Mutating a minibinder against an IS110-like transposase protein

The target is a transposase IS110-like N-terminal domain-containing protein from Hymenobacteraceae.

Target sequence (possibly a single domain): MEKPINPQAPSFMLGIDVSNDSLDVCLIRVSDGRQLCHKLNNNPSGFRRMKAWLKQHGCEAGADTLCCMEHTGMYTRQLVHYLLARGVHVWLESALQIKRSVGMVRGKDDKVDAQRIARYALLHQQEAQCLSLSGVTLERLKD

Starting binder: SDAEEARELFRALLRVATSPADRRSVADYLGEQGRFVASFDGDFTREELGRLAVLYLEAAAEMILERRQ

Modelled complex:
Amino acid sequence: MEKPINPQAPSFMLGIDVSNDSLDVCLIRVSDGRQLCHKLNNNPSGFRRMKAWLKQHGCEAGADTLCCMEHTGMYTRQLVHYLLARGVHVWLESALQIKRSVGMVRGKDDKVDAQRIARYALLHQQEAQCLSLSGVTLERLKD
Amino acid sequence: SDAEEARELFRALLRVATSPADRRSVADYLGEQGRFVASFDGDFTREELGRLAVLYLEAAAEMILERRQ
Repeated sequence: MEKPINPQAPSFMLGIDVSNDSLDVCLIRVSDGRQLCHKLNNNPSGFRRMKAWLKQHGCEAGADTLCCMEHTGMYTRQLVHYLLARGVHVWLESALQIKRSVGMVRGKDDKVDAQRIARYALLHQQEAQCLSLSGVTLERLKD
Repeated sequence: SDAEEARELFRALLRVATSPADRRSVADYLGEQGRFVASFDGDFTREELGRLAVLYLEAAAEMILERRQ
């Protein structure tokens, strides 16, 4: 019997602030809280660069990572599927919930930035609601 | 395997997406996702491609099932 693949506490938190054209990413290493941020294009080239950047910093960009993003509608769909296919734990959360946890926007005009999203994930990871690959859709189709 | 599940999903999806509008919507969606995957120029493993196929077919099916509600 193989060792079970535990749904272990991730070694990295990844916060992503997704825009139409760009991704702002913030990586937090759970062991020591070290934080690194980067900006990428929201396209396949940017996703490949994100993968390389994460690996450069010791993150496998797979099961070792809990990625949190706020709901942003159509701009996140391809990214979410990319991350899920790689085995990343993906958690979509409301902007309001994140703001309540990590404090007031200080002079910013816009949504919660990647740093605050990553910190939110770090603080609340035991309550994460991760997306899953599911057989439920196939069951419904077979009705 | 993921590849087998994707094939089952595709067959099941075709059984419910019977109208021309549903068929067009599914074709447009899957075509867009296929072009997206192709733009990675082989960067996905076979296992990752299988997972993507399942994800895309589930999303297409959900699109059709939601319209029936």

All structures and outcomes here are computed predictions, untested by experiment.

1. In the binder's first helix, Glu8 and Leu9 rest against target Leu138, and Glu8 forms a salt bridge with target Lys142. Relative to the starting design, would E8G/L9F be expected to raise or lower binding? Prediction: Lower it sharply, most likely. No reliable binding pose emerges. Glycine may loosen the helix, or phenylalanine may crowd Leu138. The starting design remains the current lead.

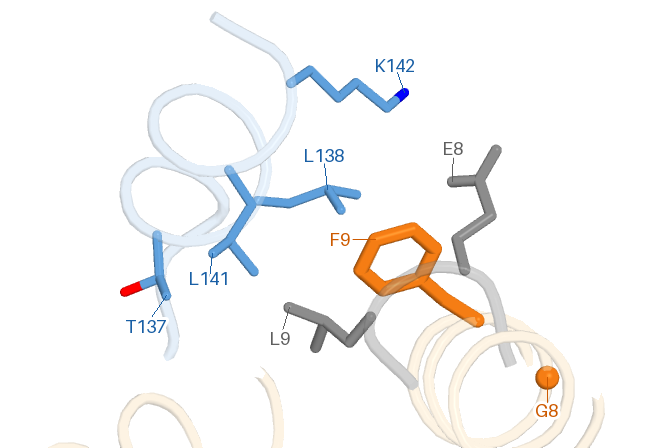
L9F and E8G, overlaid on the earlier design's pose, near target Thr137, Leu138, Leu141 and Lys142, with old side chains gray, new ones orange and target residues blue. These views use one predicted model apiece and draw its polar contacts as dashes; the text follows the consensus of the predictions, so the two can differ.

2. Binder loop residue Phe44 contacts target Tyr82, while Glu48, in the third helix, touches target Ala85 and pairs with Arg86. Is F44L/E48F worth synthesizing if the goal is tighter binding? Prediction: No, it probably binds far worse. The complex cannot be modelled with confidence. Losing an aromatic contact, a charge pair or both could be responsible.

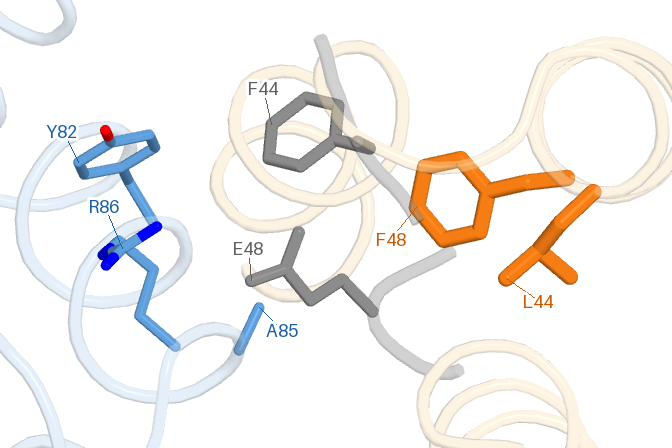
E48F and F44L, overlaid on the earlier design's pose, near target Tyr82, Ala85 and Arg86.

3. In the binder's second helix, Glu32 grazes target Gln78, and Phe36 lies against target Pro44, Phe47 and Gln78. Binder Arg51 touches target Ala85 and Leu133 and hydrogen-bonds to the Ala85 backbone. Does E32K/F36L/R51F weaken or strengthen the predicted grip? Prediction: Weakens it greatly. The binder finds no convincing placement. Leucine may underfill the space at 36, and phenylalanine cannot supply arginine's hydrogen bond, but the three effects cannot be separated.

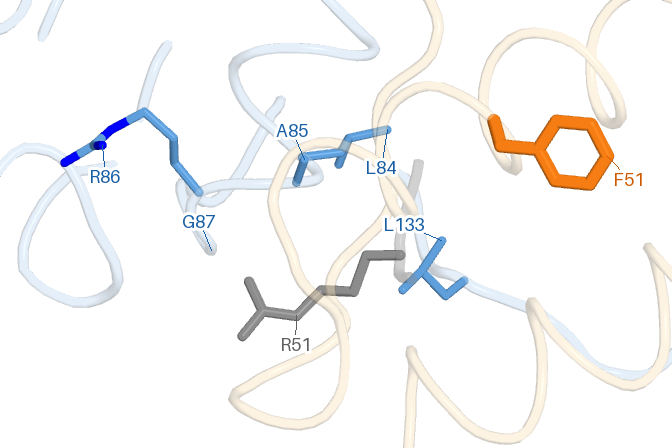
R51F, overlaid on the earlier design's pose, near target Leu84, Ala85, Arg86, Gly87 and Leu133.

4. Ser39, in the binder's second helix, touches target Pro44 and has a backbone hydrogen bond with target Arg48. Would S39D be expected to raise or lower binding? Prediction: Lower it, most likely. Aspartate keeps both contacts, so they do not explain the loss. It may be a poor fit for a helix, or for the nonpolar proline ring.

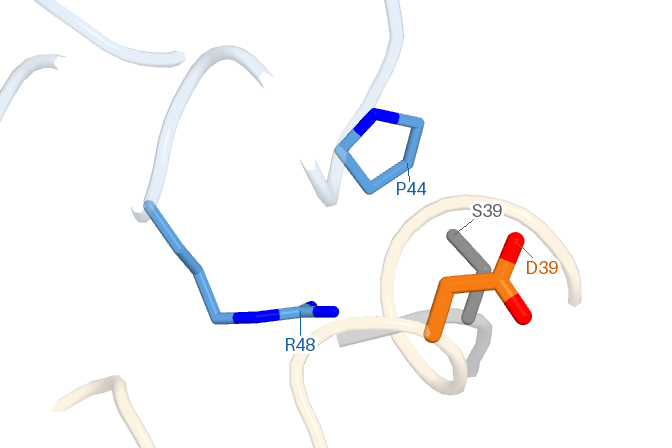
S39D beside target Pro44 and Arg48.

5. Binder Leu9 contacts target Leu138, and binder Leu52, in the third helix, contacts target His81 and Ala85. Is L9D/L52S worth making for tighter binding? Prediction: No, it probably binds worse. Asp9 still meets Leu138, but Ser52 only brushes Ala85. Elsewhere, binder Glu8 and Ala12 lose their contacts, while binder Leu13, Glu32 and Phe36 gain ones with target Leu138, Arg77 and His81, respectively. These apparently do not make up for replacing two greasy side chains with polar ones.

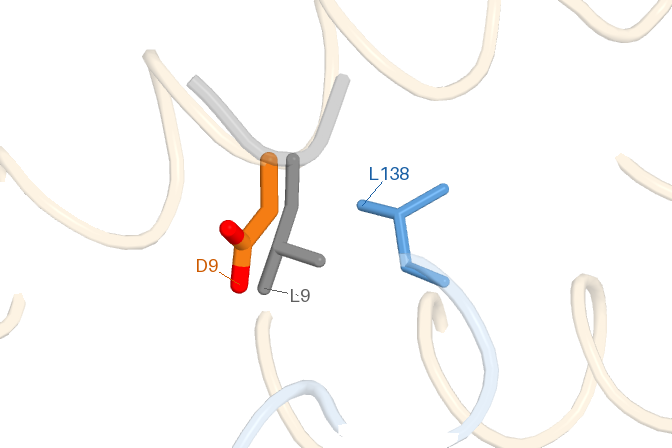
L9D beside target Leu138, with the old binder overlaid on the new pose.

6. Tyr29, in the binder's second helix, just reaches target His81, and binder Phe36 covers target Pro44, Phe47 and Gln78. Does Y29K/F36A weaken or strengthen the predicted grip? Prediction: Weakens it severely. No dependable pose remains. Removing the well-packed ring at 36 seems the likelier cause, although Lys29 may contribute.

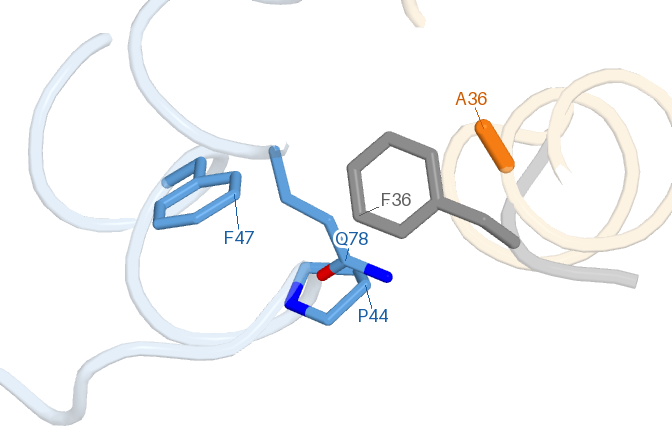
F36A near target Pro44, Phe47 and Gln78.

7. Binder Ser39 sits against target Pro44, with a backbone hydrogen bond to target Arg48. Relative to the current lead, would S39A be expected to raise or lower binding? Prediction: Raise it, most likely. Ala39 keeps the Pro44 contact, though the hydrogen bond disappears. Alanine is less polar and more helix-friendly than serine or aspartate, which could explain the order of all three. This candidate becomes the current lead.

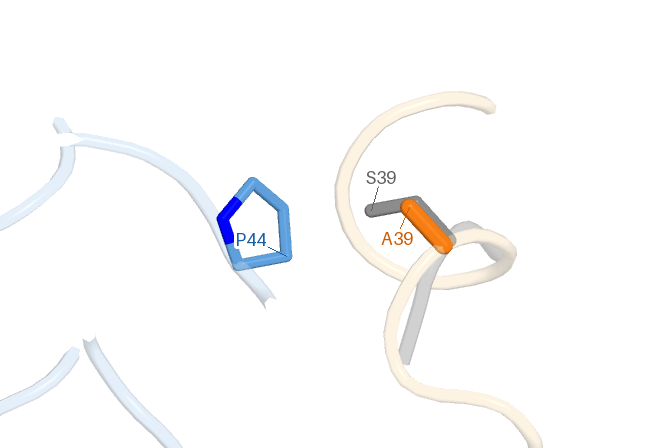
S39A beside target Pro44.

8. Binder loop residue Asp43 touches target Arg48 and pairs with target Lys51. Glu62, in the binder's third helix, hydrogen-bonds to target Thr137 and pairs with Arg140. Is D43L/E62L worth synthesizing for tighter binding? Prediction: No, it probably binds much worse. Its placement on the target becomes uncertain. Leucine can form neither salt bridges nor side-chain hydrogen bonds, so it plausibly suits these basic surroundings poorly.

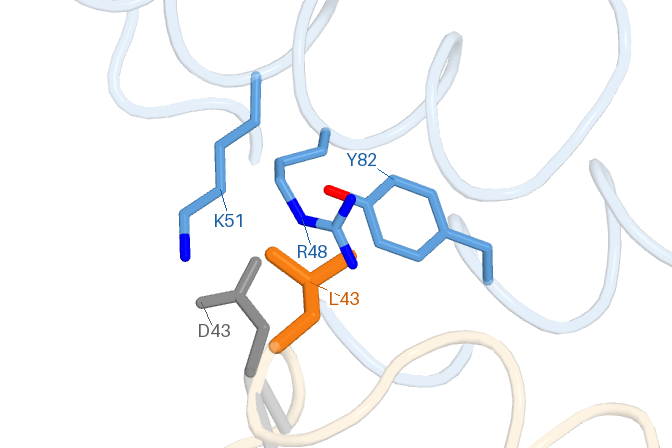
D43L near target Arg48, Lys51 and Tyr82.

9. Binder Phe36 meets target Pro44, Phe47 and Gln78, and binder Glu62 engages target Thr137 and Arg140. Does F36V/E62A weaken or strengthen the predicted grip? Prediction: Weakens it greatly. No trustworthy complex results. Valine is smaller than phenylalanine and less suited to a helix, while alanine gives up glutamate's polar contacts. Either could matter.

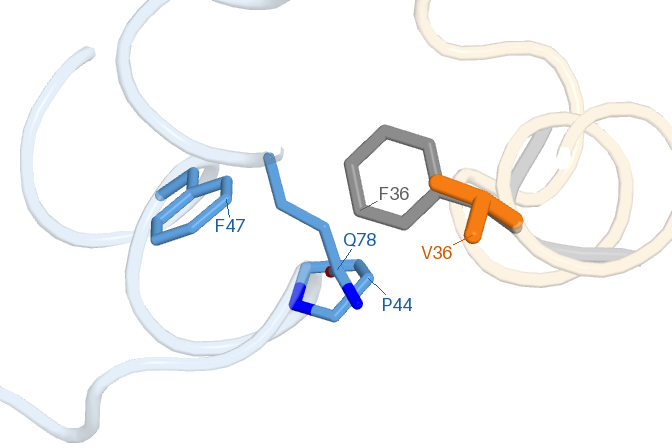
F36V near target Pro44, Phe47 and Gln78.

10. In the binder's third helix, Ala59 lightly touches target Arg77 and His81, and Ala61 contacts target Leu141. Would A59V/A61L be expected to raise or lower binding? Prediction: Lower it sharply, most likely. The binder has no well-defined pose. One or both larger side chains may lack room, disturbing the interface or the binder's own fold.

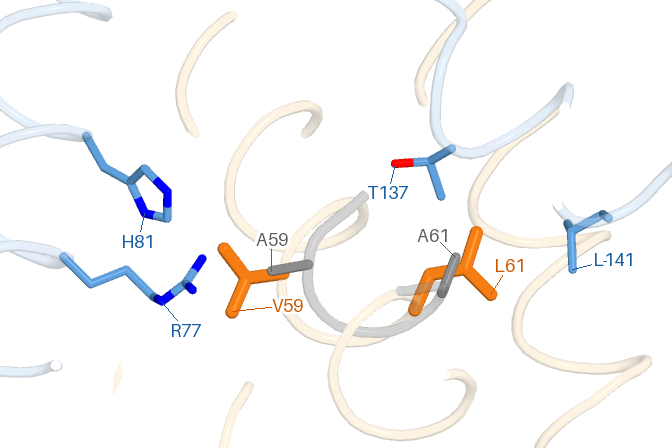
A61L and A59V near target Arg77, His81, Thr137 and Leu141.

11. Binder Asp43 contacts target Arg48 and pairs with target Lys51, while Tyr56, in the binder's third helix, leans on target His81. Is D43E/Y56F worth making for tighter binding? Prediction: Yes, it is likely worth it. Glu43 forms its salt bridge with Arg48 instead of Lys51, and Phe56 keeps the His81 contact. The longer acid may reach arginine better, or shedding the hydroxyl may help; neither is tested alone. Both mutations join the current lead.

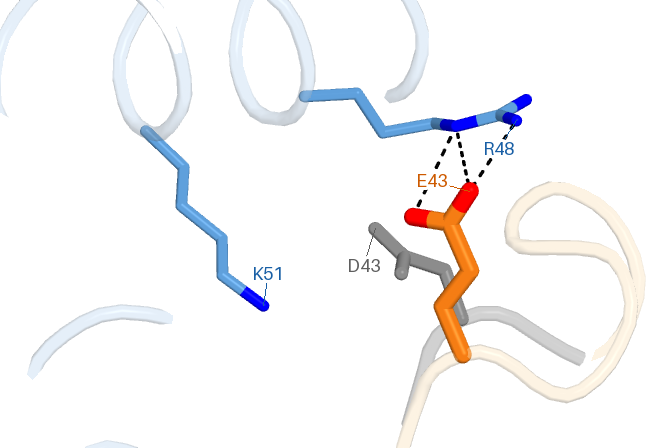
D43E beside target Arg48 and Lys51.

12. Asp2, at the start of the binder's first helix, skims target Leu133, and binder Phe56 contacts target His81. Does D2M/F56L weaken or strengthen the predicted grip? Prediction: Weakens it greatly. Both contacts persist, and binder Glu48 even gains packing against target Arg86, so the contacts do not account for the drop. Position 56 may need a ring, or Asp2 may stabilize the helix's beginning.

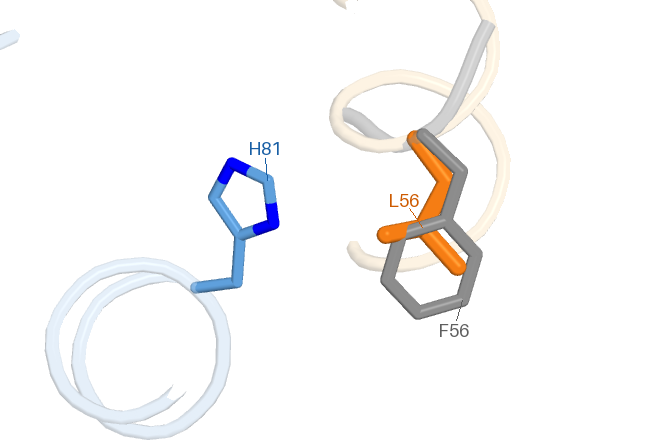
F56L beside target His81.

13. Binder Ala59 makes only glancing contact with target Arg77 and His81. Would A59S be expected to raise or lower binding? Prediction: Neither; binding likely stays about the same. Ser59 hydrogen-bonds to His81, but that may merely offset the cost of taking its hydroxyl out of water. The current lead is unchanged.

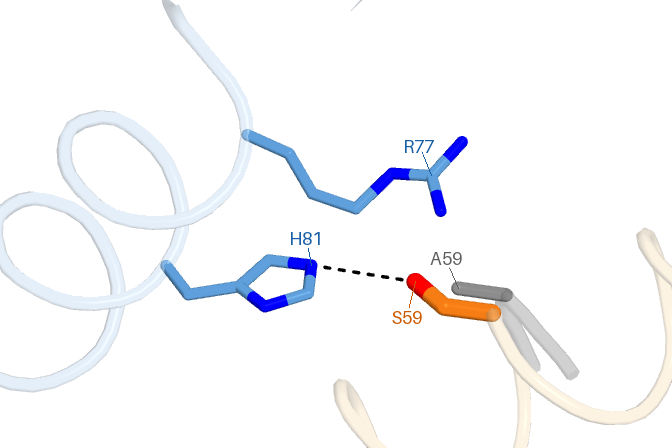
A59S near target Arg77 and His81.

14. Ala12, in the binder's first helix, sits against target Leu141. Is A12F worth synthesizing for tighter binding? Prediction: No, it probably binds far worse. This one mutation leaves no credible pose. The likely reason is a close fit that accepts a methyl group but not a ring.

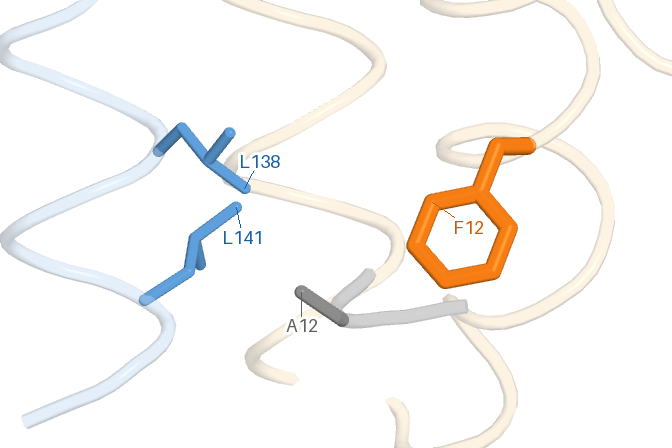
A12F, overlaid on the earlier design's pose, near target Leu138 and Leu141.

15. Binder Glu8 contacts target Leu138 and pairs with Lys142. In the binder's third helix, Glu58 touches target Thr137, and Ala59 grazes target Arg77 and His81. Does E8A/E58A/A59S weaken or strengthen the predicted grip? Prediction: Strengthens it. Ala8 gives up the salt bridge and only brushes Leu138, Ala58 meets target Ser134 as well as Thr137, and Ser59 just reaches His81. Binder Glu5 gains a hydrogen bond to Ser134, binder Val54 packs against that serine, and binder Glu62 adds packing on Thr137. Since A59S alone was neutral, trimming one or both glutamates probably lets the helices settle closer. All three mutations enter the current lead.

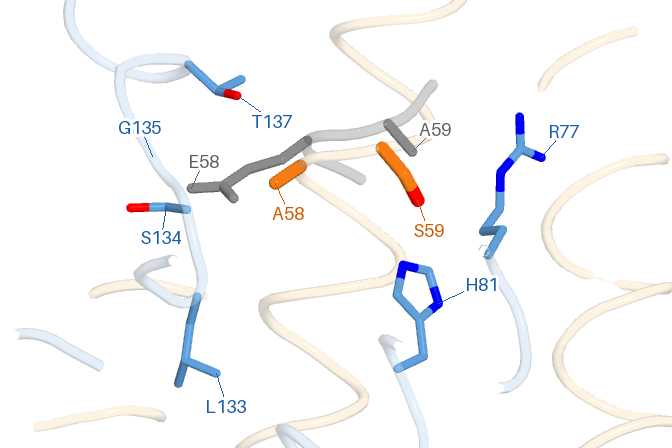
E58A and A59S near target Arg77, His81, Leu133, Ser134, Gly135 and Thr137.

16. Binder Phe44 rests on target Tyr82, and Leu55, in the binder's third helix, nestles among target His81, Leu84 and Leu133. Would F44V/L55W be expected to raise or lower binding? Prediction: Lower it sharply, most likely. No clear binding arrangement is found. Tryptophan may overfill leucine's site, and valine may fall short of Tyr82.

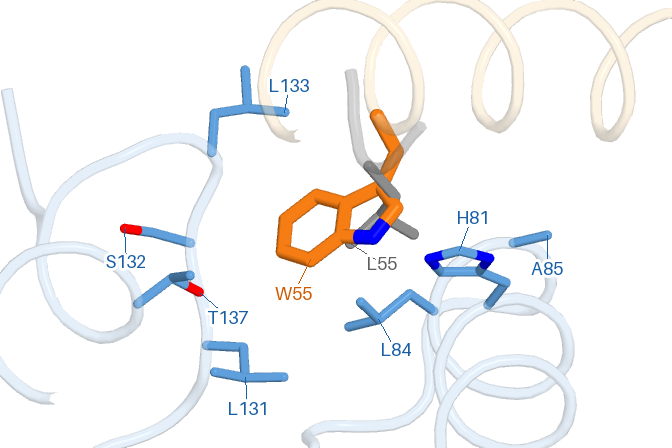
L55W near target His81, Leu84, Ala85, Leu131, Ser132, Leu133 and Thr137.

17. Binder Phe36 contacts target Pro44, Phe47 and Gln78, while binder Arg51 lies along target Ala85 and Leu133, hydrogen-bonding to the Ala85 backbone. Is F36V/R51S worth making for tighter binding? Prediction: No, it probably binds much worse. The modelled pose is again unreliable. Both replacements are shorter and likely leave gaps, and serine probably cannot reach that backbone.

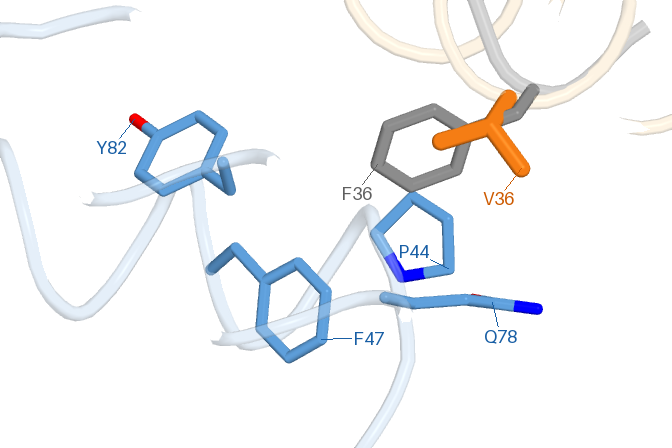
F36V near target Pro44, Phe47, Gln78 and Tyr82.

The best design overall is candidate 15, which carries E8A/S39A/D43E/Y56F/E58A/A59S. It has a confidently modelled interface and is predicted to bind far better than the start.

Final binder: SDAEEARALFRALLRVATSPADRRSVADYLGEQGRFVAAFDGEFTREELGRLAVLFLASAAEMILERRQ

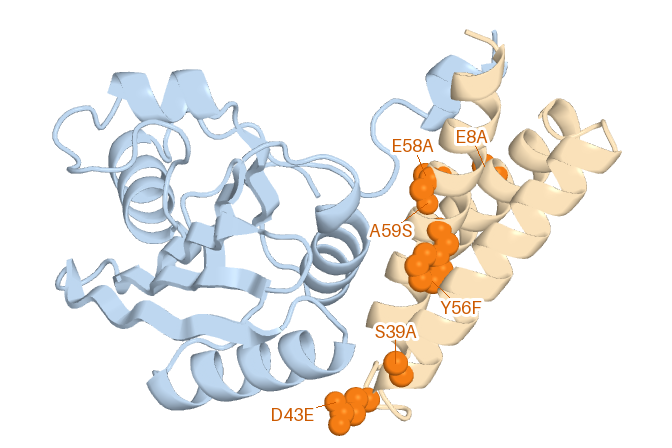
The whole final complex, with the target pale blue, the binder pale orange and side chains that differ from the start as orange spheres.

The predictions favor aromatic side chains at binder positions 36, 40 and 44, covering target Pro44, Phe47 and Tyr82, and leucines at 52 and 55 around target His81, Leu84 and Ala85. Every candidate replacing Phe36 or Phe44 fares far worse, though always alongside other mutations, and Phe40 is never varied. Binder Leu9, Ala12, Val16, Ala61 and Leu65 provide nonpolar cover for target Leu138 and Leu141.

Around these patches, the favored design places binder Glu43 and Glu48 opposite target Arg48 and Arg86, with binder Arg51, Glu5 and Glu62 hydrogen-bonding to the target's Ala85 backbone, Ser134 and Thr137, respectively. It keeps a ring at 56 and small side chains at 8, 12, 39, 58, 59 and 61. The predictions argue against bulk at 12 and aspartate at 39 and, less directly, against shrinking the aromatics, enlarging 55 or 61, making 9 and 52 polar, or removing the acids at 43, 48 and 62. An extra hydrogen bond or salt bridge does not by itself promise tighter predicted binding; close, uncrowded packing appears to matter more.